The target is a DUF3240 domain-containing protein from Curvibacter.

Target sequence: MSPVHLEPSMCLLTLSLPQALEETLLDALQALSEHPGPYTVLQGQSLGAGVDLPSAMEQVRGRARRTLVLTVLAQSTVPALIQALQASVPHPDISWWTAPLLQHGRLA

Starting nanobody (VHH) sequence, numbered sequentially along the chain: QLQLVESGGGLVQAGGSMRLSCAASGSIKDYNMGWHRQAPGKQRELVAAIIGTIPTYDDSVKGRFTISRDNTKNTVYLQMNSLKVEDTAVYYCARVVFNPFEDPYWGQGTQVTVSS

Co-folded model of the target and the binder:
Amino acid sequence: MSPVHLEPSMCLLTLSLPQALEETLLDALQALSEHPGPYTVLQGQSLGAGVDLPSAMEQVRGRARRTLVLTVLAQSTVPALIQALQASVPHPDISWWTAPLLQHGRLA
Amino acid sequence: QLQLVESGGGLVQAGGSMRLSCAASGSIKDYNMGWHRQAPGKQRELVAAIIGTIPTYDDSVKGRFTISRDNTKNTVYLQMNSLKVEDTAVYYCARVVFNPFEDPYWGQGTQVTVSS
């Protein structure tokens, strides 16, 4: 007799942060999990109202260098992860959002 | 394979207190551990967790519930104060995983019933 667990609702979590904080955030994520990841890290630029421009070069260009960190996890665990990150990396320029997944899996 | 066994549930009047225990069959010192609950007709929700050294709580239980652990006894606790009828649920202890391919090691749960 095995307990059958309900399949949790899964989501894609995206964290957006200044490129300068990339290693700090990744270190925090690794410290918060015994088996961290997988995390996908993307580099890009952001512009527009509300975008902080921390360096002189970014201020001249009007675009901020950003890092996106993407990971798939159970929606129910997102608030706990975010609370832990807020305690360890309380930076106002780090933002996050989730998108629900219809399915997920491995090819092998 | 880790096994988790919850205990301490039962019937309590609203406003009362109750302490749940979760005994693990092996070391949990390196695991993130949490308490979930599932009320009839609702999805299972994470109500409290220790992530690393950081206790975290769902908004509905902040200030009323306290999660703690004793790694020398391989045990996780949930102190529930100021209980409300809405807290009625089966409570489950599990490893909190941030990787969809790892096993939470769900137990069978312990029933908490809060009467008005």

Every structure and binding outcome here comes from a computer prediction, and none has been measured.

## Step 1: I51L

Changing the binder's I51 to leucine is predicted to impair binding severely. In the starting design, this CDR2 isoleucine rests against the target's helical residues L32, A80 and A84. With leucine, the nanobody has no reliable placement. The two side chains are equally large and similarly hydrophobic, so the patch probably cares about where the chain branches.

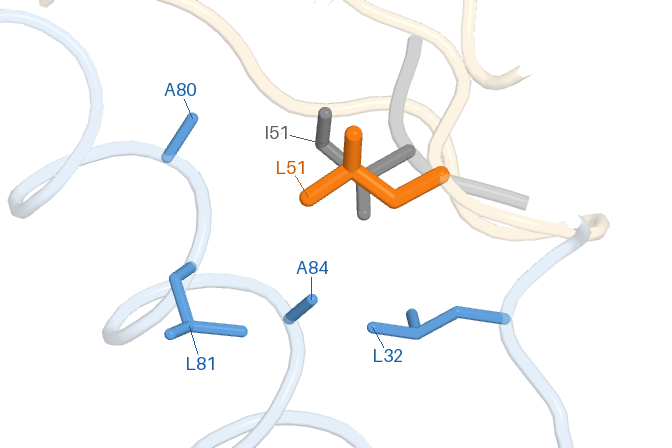
I51L beside target L32, A80, L81 and A84, with the old side chain in gray, the new one in orange and target residues in blue. Only one of the repeated predictions is pictured each time, with dashes for its possible hydrogen bonds; the description keeps to bonds found in a majority of the models.

## Step 2: N32D

Predicted affinity falls sharply with N32D in CDR1. The binder's N32 hydrogen-bonds to the backbone of the target's L32, and the variant's pose is too uncertain to inspect. Aspartate has nearly the shape of asparagine, but it is negatively charged and lacks the amide hydrogen-bond donor. Either difference could matter so close to the target's acidic E34.

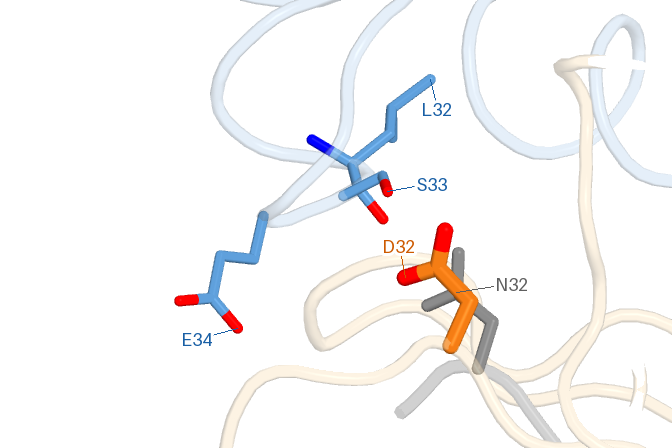
N32D with target L32, S33 and E34.

## Step 3: N32S and A49G

Together, N32S and A49G score far below the starting design, with no dependable pose. Serine may be too short to reach the target backbone as N32 does. In CDR2, A49 only grazes target A80, although glycine there could loosen the binder's own structure. The two effects cannot be separated.

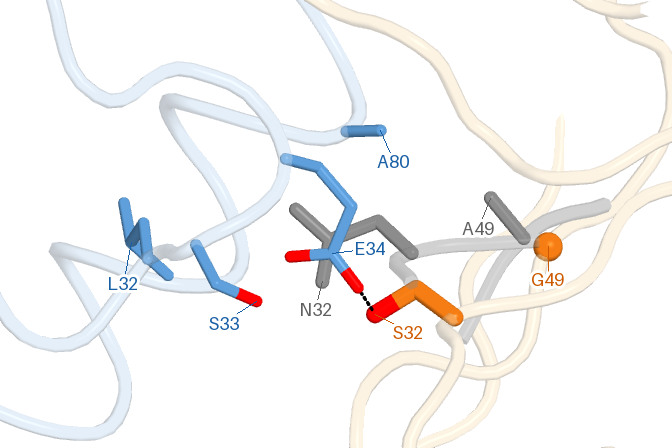
N32S and A49G with target L32, S33, E34 and A80.

## Step 4: N32I and Y57N

The pair N32I and Y57N is predicted to destabilize the complex greatly, and its geometry becomes uncertain. An isoleucine side chain cannot replace the hydrogen bond from N32 to target L32. The binder's Y57, in CDR2, bonds to target Q83 through its backbone, which asparagine could in principle also do, so the cost of losing the ring is less clear.

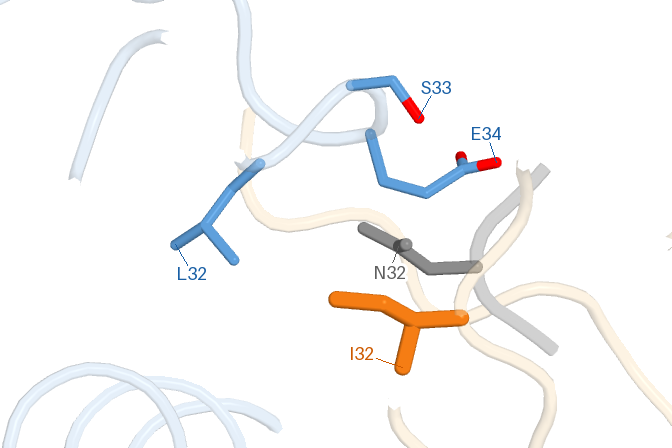
N32I with target L32, S33 and E34.

## Step 5: V96A and F98L

Two CDR3 mutations, V96A and F98L, are predicted to be very harmful in combination. Both original side chains lie against target T77, and F98 also reaches L81 on the same helix. The variant cannot be placed with confidence. Both replacements are smaller, so they may leave this helical surface poorly covered.

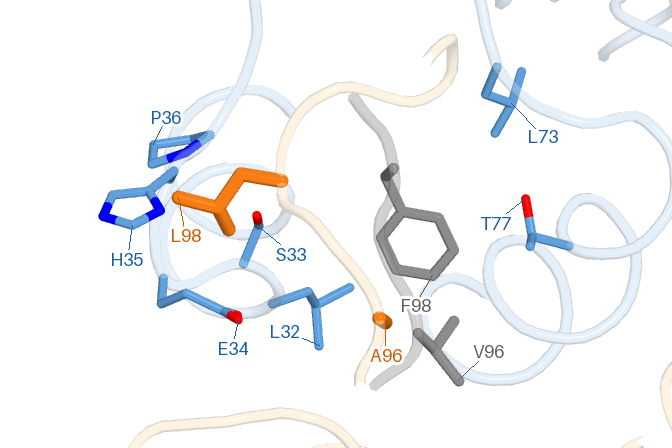
V96A and F98L laid onto the starting pose, with target residues including H35, L73 and T77.

## Step 6: N32G and F101Y

With N32G and F101Y, predicted affinity drops steeply and no trustworthy pose emerges. Glycine removes the side chain that bonds to the backbone of target L32, and it may make CDR1 floppier. In CDR3, tyrosine adds a hydroxyl to a ring that sits against target G105 and R106. Either mutation could contribute to the loss.

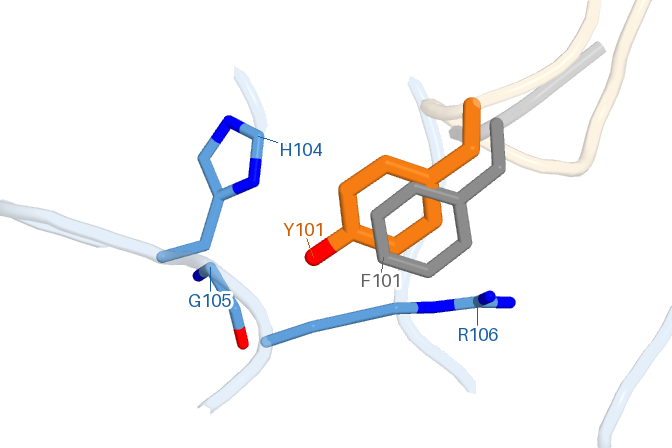
F101Y with target H104, G105 and R106.

## Step 7: N32R and F98H

Combining N32R with F98H is predicted to impair binding heavily. Arginine puts a long, charged chain where a compact amide meets the target backbone. Histidine offers a smaller, more polar ring where F98 covers target T77 and L81. Both are plausible mismatches, but the modelled complex is too uncertain to tell which matters.

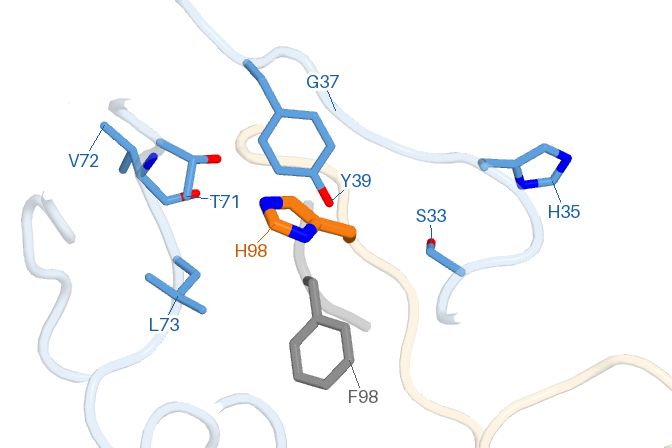
F98H overlaid on the starting pose, with target residues including H35, Y39, V72 and L73.

## Step 8: D30Y

On its own, D30Y in CDR1 scores far below the starting design, which is still the current lead. The binder's D30 makes only glancing contact with target E34, and the tyrosine variant has no reliable pose. So slight a contact does not explain so large a loss. One possibility is that aspartate helps shape the loop carrying the binder's Y31 and N32.

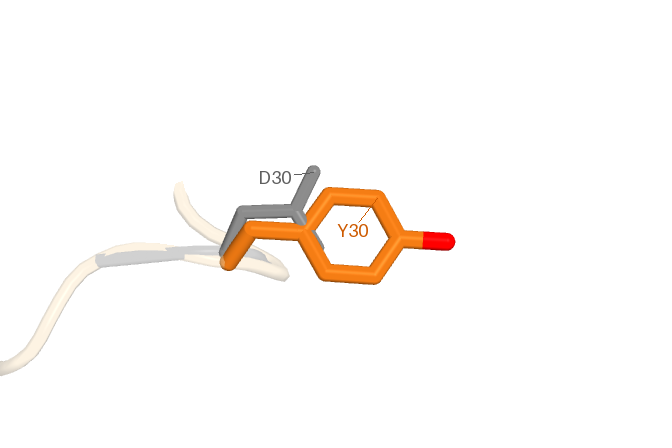
D30Y laid onto the starting pose, with no target residue close enough to draw.

## Step 9: N99W and P100A

The neighbouring CDR3 mutations N99W and P100A are predicted to improve binding. N99 has a hydrogen bond to the backbone of target G37. Tryptophan instead spreads over target S33, P36 and G37 and hydrogen-bonds to T71. Meanwhile, alanine gives up the proline's packing against target M10, V72 and H104, keeping just a light touch on M10.

The rest of CDR3 adjusts. F98 gains a backbone-to-backbone hydrogen bond with target A74, F101 trades target R106 for M10, and R95 and E102 lose their hydrogen bonds to target H35. The gain could come from the large ring, from freeing the backbone of proline's constraint, or from both. This double mutant becomes the current lead.

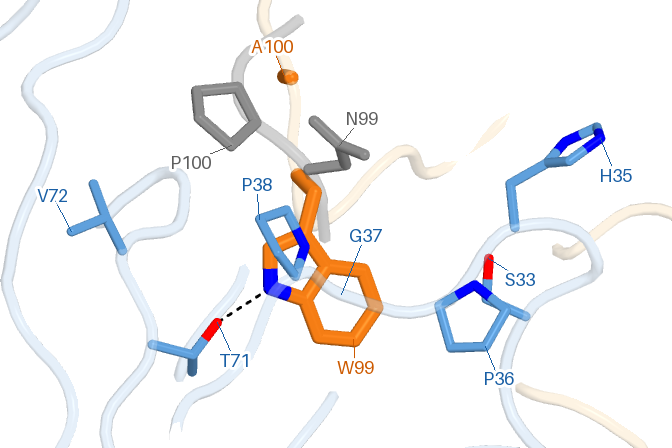
N99W and P100A with target residues including S33, P36, G37, T71 and V72.

## Step 10: N32I

Added alone to the current lead, N32I is predicted to be very harmful, and the binder's position becomes uncertain. This isolates a mutation that had a partner in step 4. Isoleucine is roughly the size of asparagine but has no polar group, which supports the idea that the hydrogen bond to the backbone of target L32 matters.

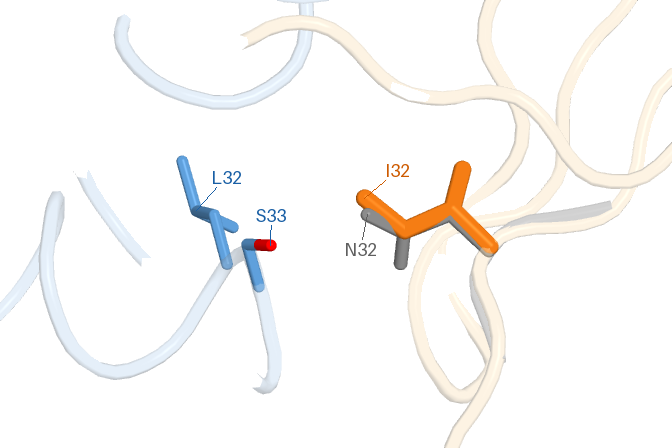
N32I superimposed on the current lead's pose, with target L32 and S33.

## Step 11: G52A

Predicted affinity rises with G52A in CDR2. Glycine has no steady contact with the target, whereas alanine's methyl group rests on target L32, a residue the binder's I51 also touches. Elsewhere, the binder's W99 picks up contacts with target Y39 and L73. The methyl probably fills a small hydrophobic gap, and it may also steady the loop. G52A joins the current lead.

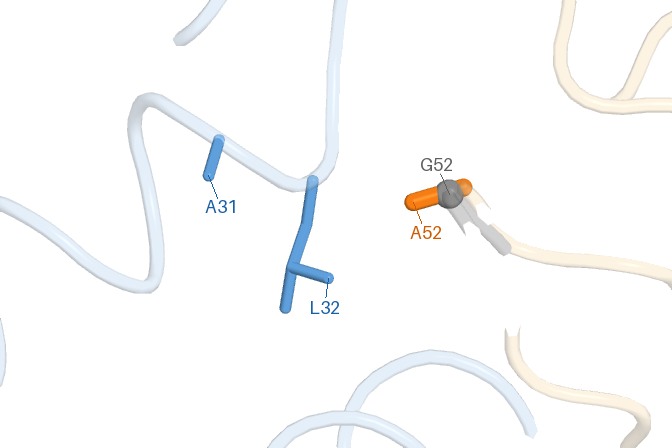
G52A with target A31 and L32.

## Step 12: T56V and W99S

T56V with W99S scores about level with the current lead, which stays in place. In CDR2, valine covers target A80 and Q83 just as the similarly shaped threonine does. Serine loses the tryptophan's broad packing and its bond to target T71, and only brushes the surface.

The pose shifts, and other contacts may compensate. The binder's framework residue L46 reaches target A80, R95 regains its bond to target H35, and the backbone pairing of binder F98 with target A74 gives way to one between binder A100 and target V72.

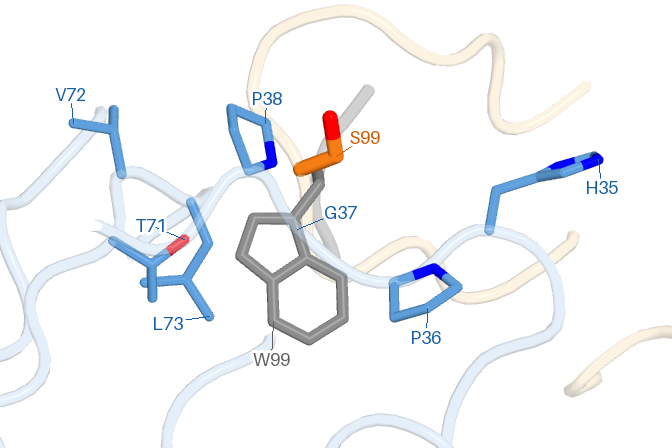
W99S with target H35 to P38 and T71 to L73.

## Step 13: V96I and W99S

The combination of V96I and W99S is predicted to be harmless but no better, so it is not kept. Isoleucine preserves the valine's contact with target T77, and serine hydrogen-bonds to the backbone of target G37. The binder's A100 again pairs with target V72 as F98 loses its bond to A74, while F101 moves from target M10 and H104 to P38. Tryptophan appears dispensable, perhaps because CDR3 has more than one way to settle here.

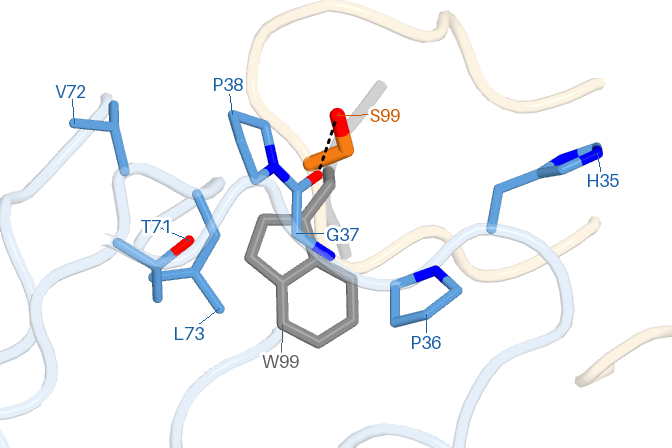
W99S among target residues including G37, P38 and V72.

## Step 14: T56L and R95L

Introducing T56L and R95L is predicted to destabilize the complex severely, leaving no credible pose. The binder's R95, in CDR3, forms a salt bridge with target E34 that leucine cannot make. At position 56, leucine is bulkier than threonine and may crowd target A80 and Q83. Losing the charge pair is an appealing explanation, but this step does not isolate it.

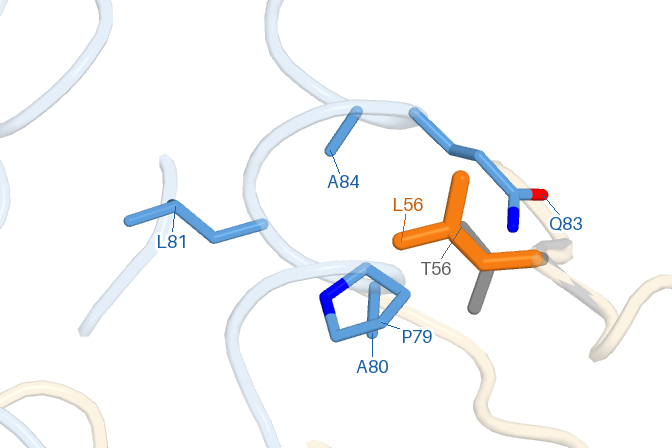
T56L laid onto the current lead's pose, with target P79, A80, L81, Q83 and A84.

## Step 15: K29S and W99N

K29S together with W99N scores above the current lead. Position 29, in CDR1, has no steady target contact as either lysine or serine. Position 99 returns to its starting asparagine, exchanging the tryptophan's packing for light contacts with target M10, H35, G37, V72 and L73.

Nearby, the binder's E102 now lies against target H35 and hydrogen-bonds to it. F101 leaves target M10 and H104 for P38, and F98 loses its backbone bond to target A74. A better fit to the target's H35 loop may help, although the contacts do not clearly explain the gain or assign it to one mutation. Both are carried forward.

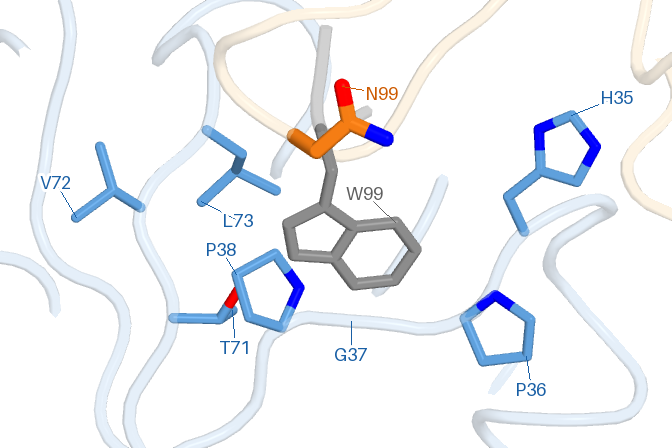
W99N with target H35 to P38 and T71 to L73.

## Step 16: D30Y and V96Y

Predicted affinity plunges when D30Y is paired with V96Y, and the nanobody cannot be reliably positioned. Tyrosine may be too large for the spot where V96 meets target T77. However, D30Y, at a position that only skims target E34, was enough for a large loss in step 8, so this result says little about V96Y itself.

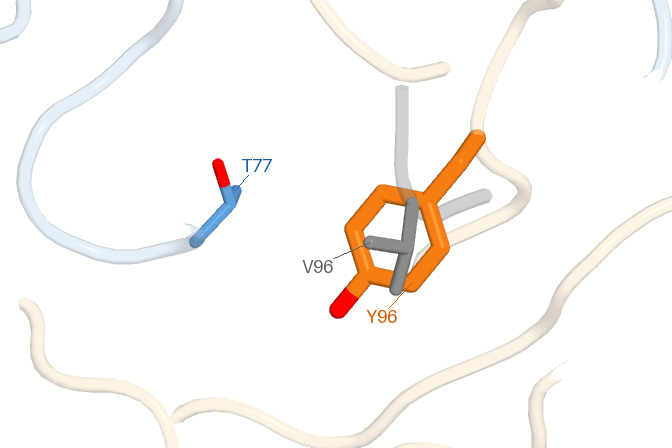
V96Y overlaid on the current lead's pose, with target T77.

## Step 17: N32H

The single mutation N32H is predicted to impair binding greatly. Histidine keeps the hydrogen bond to the backbone of target L32 and adds packing against that residue, while the binder's A100 gains contacts with target V72. In CDR2, however, I51 loses its hold on target L32 and A84, and I54 also loses A84. The larger ring may lift CDR2 off its hydrophobic patch, suggesting that position 32 needs a suitable size as well as a hydrogen bond.

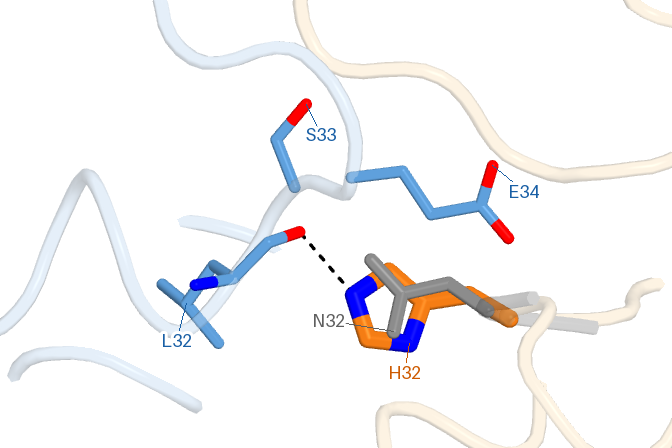
N32H with target L32, S33 and E34.

## Step 18: T56V and N99S

The variant with T56V and N99S scores below the current lead and is not kept. Valine retains the contacts with target A80 and Q83, and the binder's L46 gains one with A80. Serine touches the target about as lightly as asparagine does, though it no longer reaches H35. These small differences do not readily explain the loss. The same valine and serine were neutral in step 12, but against an earlier lead with K29 and W99.

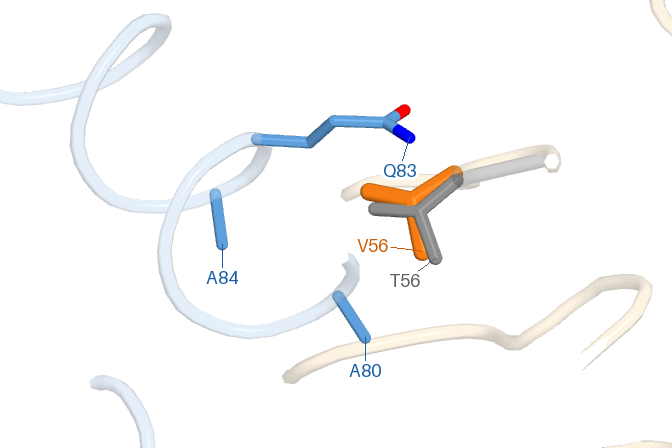
T56V with target A80, Q83 and A84.

## The best design

The best of the series is the design from step 15, which differs from the start by K29S, G52A and P100A. It scores far above the starting design, and its interface is predicted with moderate confidence.

Final sequence: QLQLVESGGGLVQAGGSMRLSCAASGSISDYNMGWHRQAPGKQRELVAAIIATIPTYDDSVKGRFTISRDNTKNTVYLQMNSLKVEDTAVYYCARVVFNAFEDPYWGQGTQVTVSS

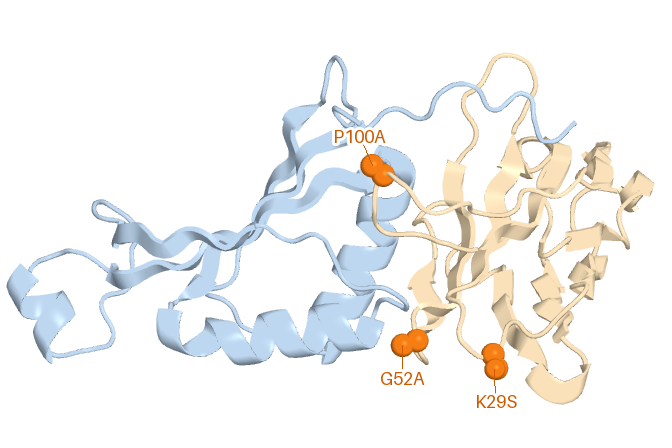
The whole final complex, with the target in pale blue, the binder in pale orange and the side chains changed by K29S, G52A and P100A as orange spheres.

## What this target wants from a binder

On the target's helices, the predictions favor closely fitted, mostly hydrophobic side chains. The binder's I51, I54 and T56 together cover target L32, A80, Q83, A84 and A87, and the backbone of Y57 bonds to Q83. Alanine at binder position 52 is the one improvement isolated by a single mutation. The binder's L46, V96 and F98 gather around target T77, with the phenylalanine also reaching L73 and L81.

Around target L32 to H35, the predictions favor specific polar partners: asparagine at binder position 32 for the backbone of L32, arginine at 95 for E34, and glutamate at 102 for H35. The binder's Y31 also rests on E34. Further along CDR3 there is more latitude. The best design has N99 and A100, and the extra contacts of a bulky residue at 99 are not needed.

The clearest things to avoid are replacing the binder's N32, changing I51 to leucine and putting tyrosine at position 30. Removing the charge of R95 or shrinking V96 and F98 also looks risky, although those predictions come only from paired mutations.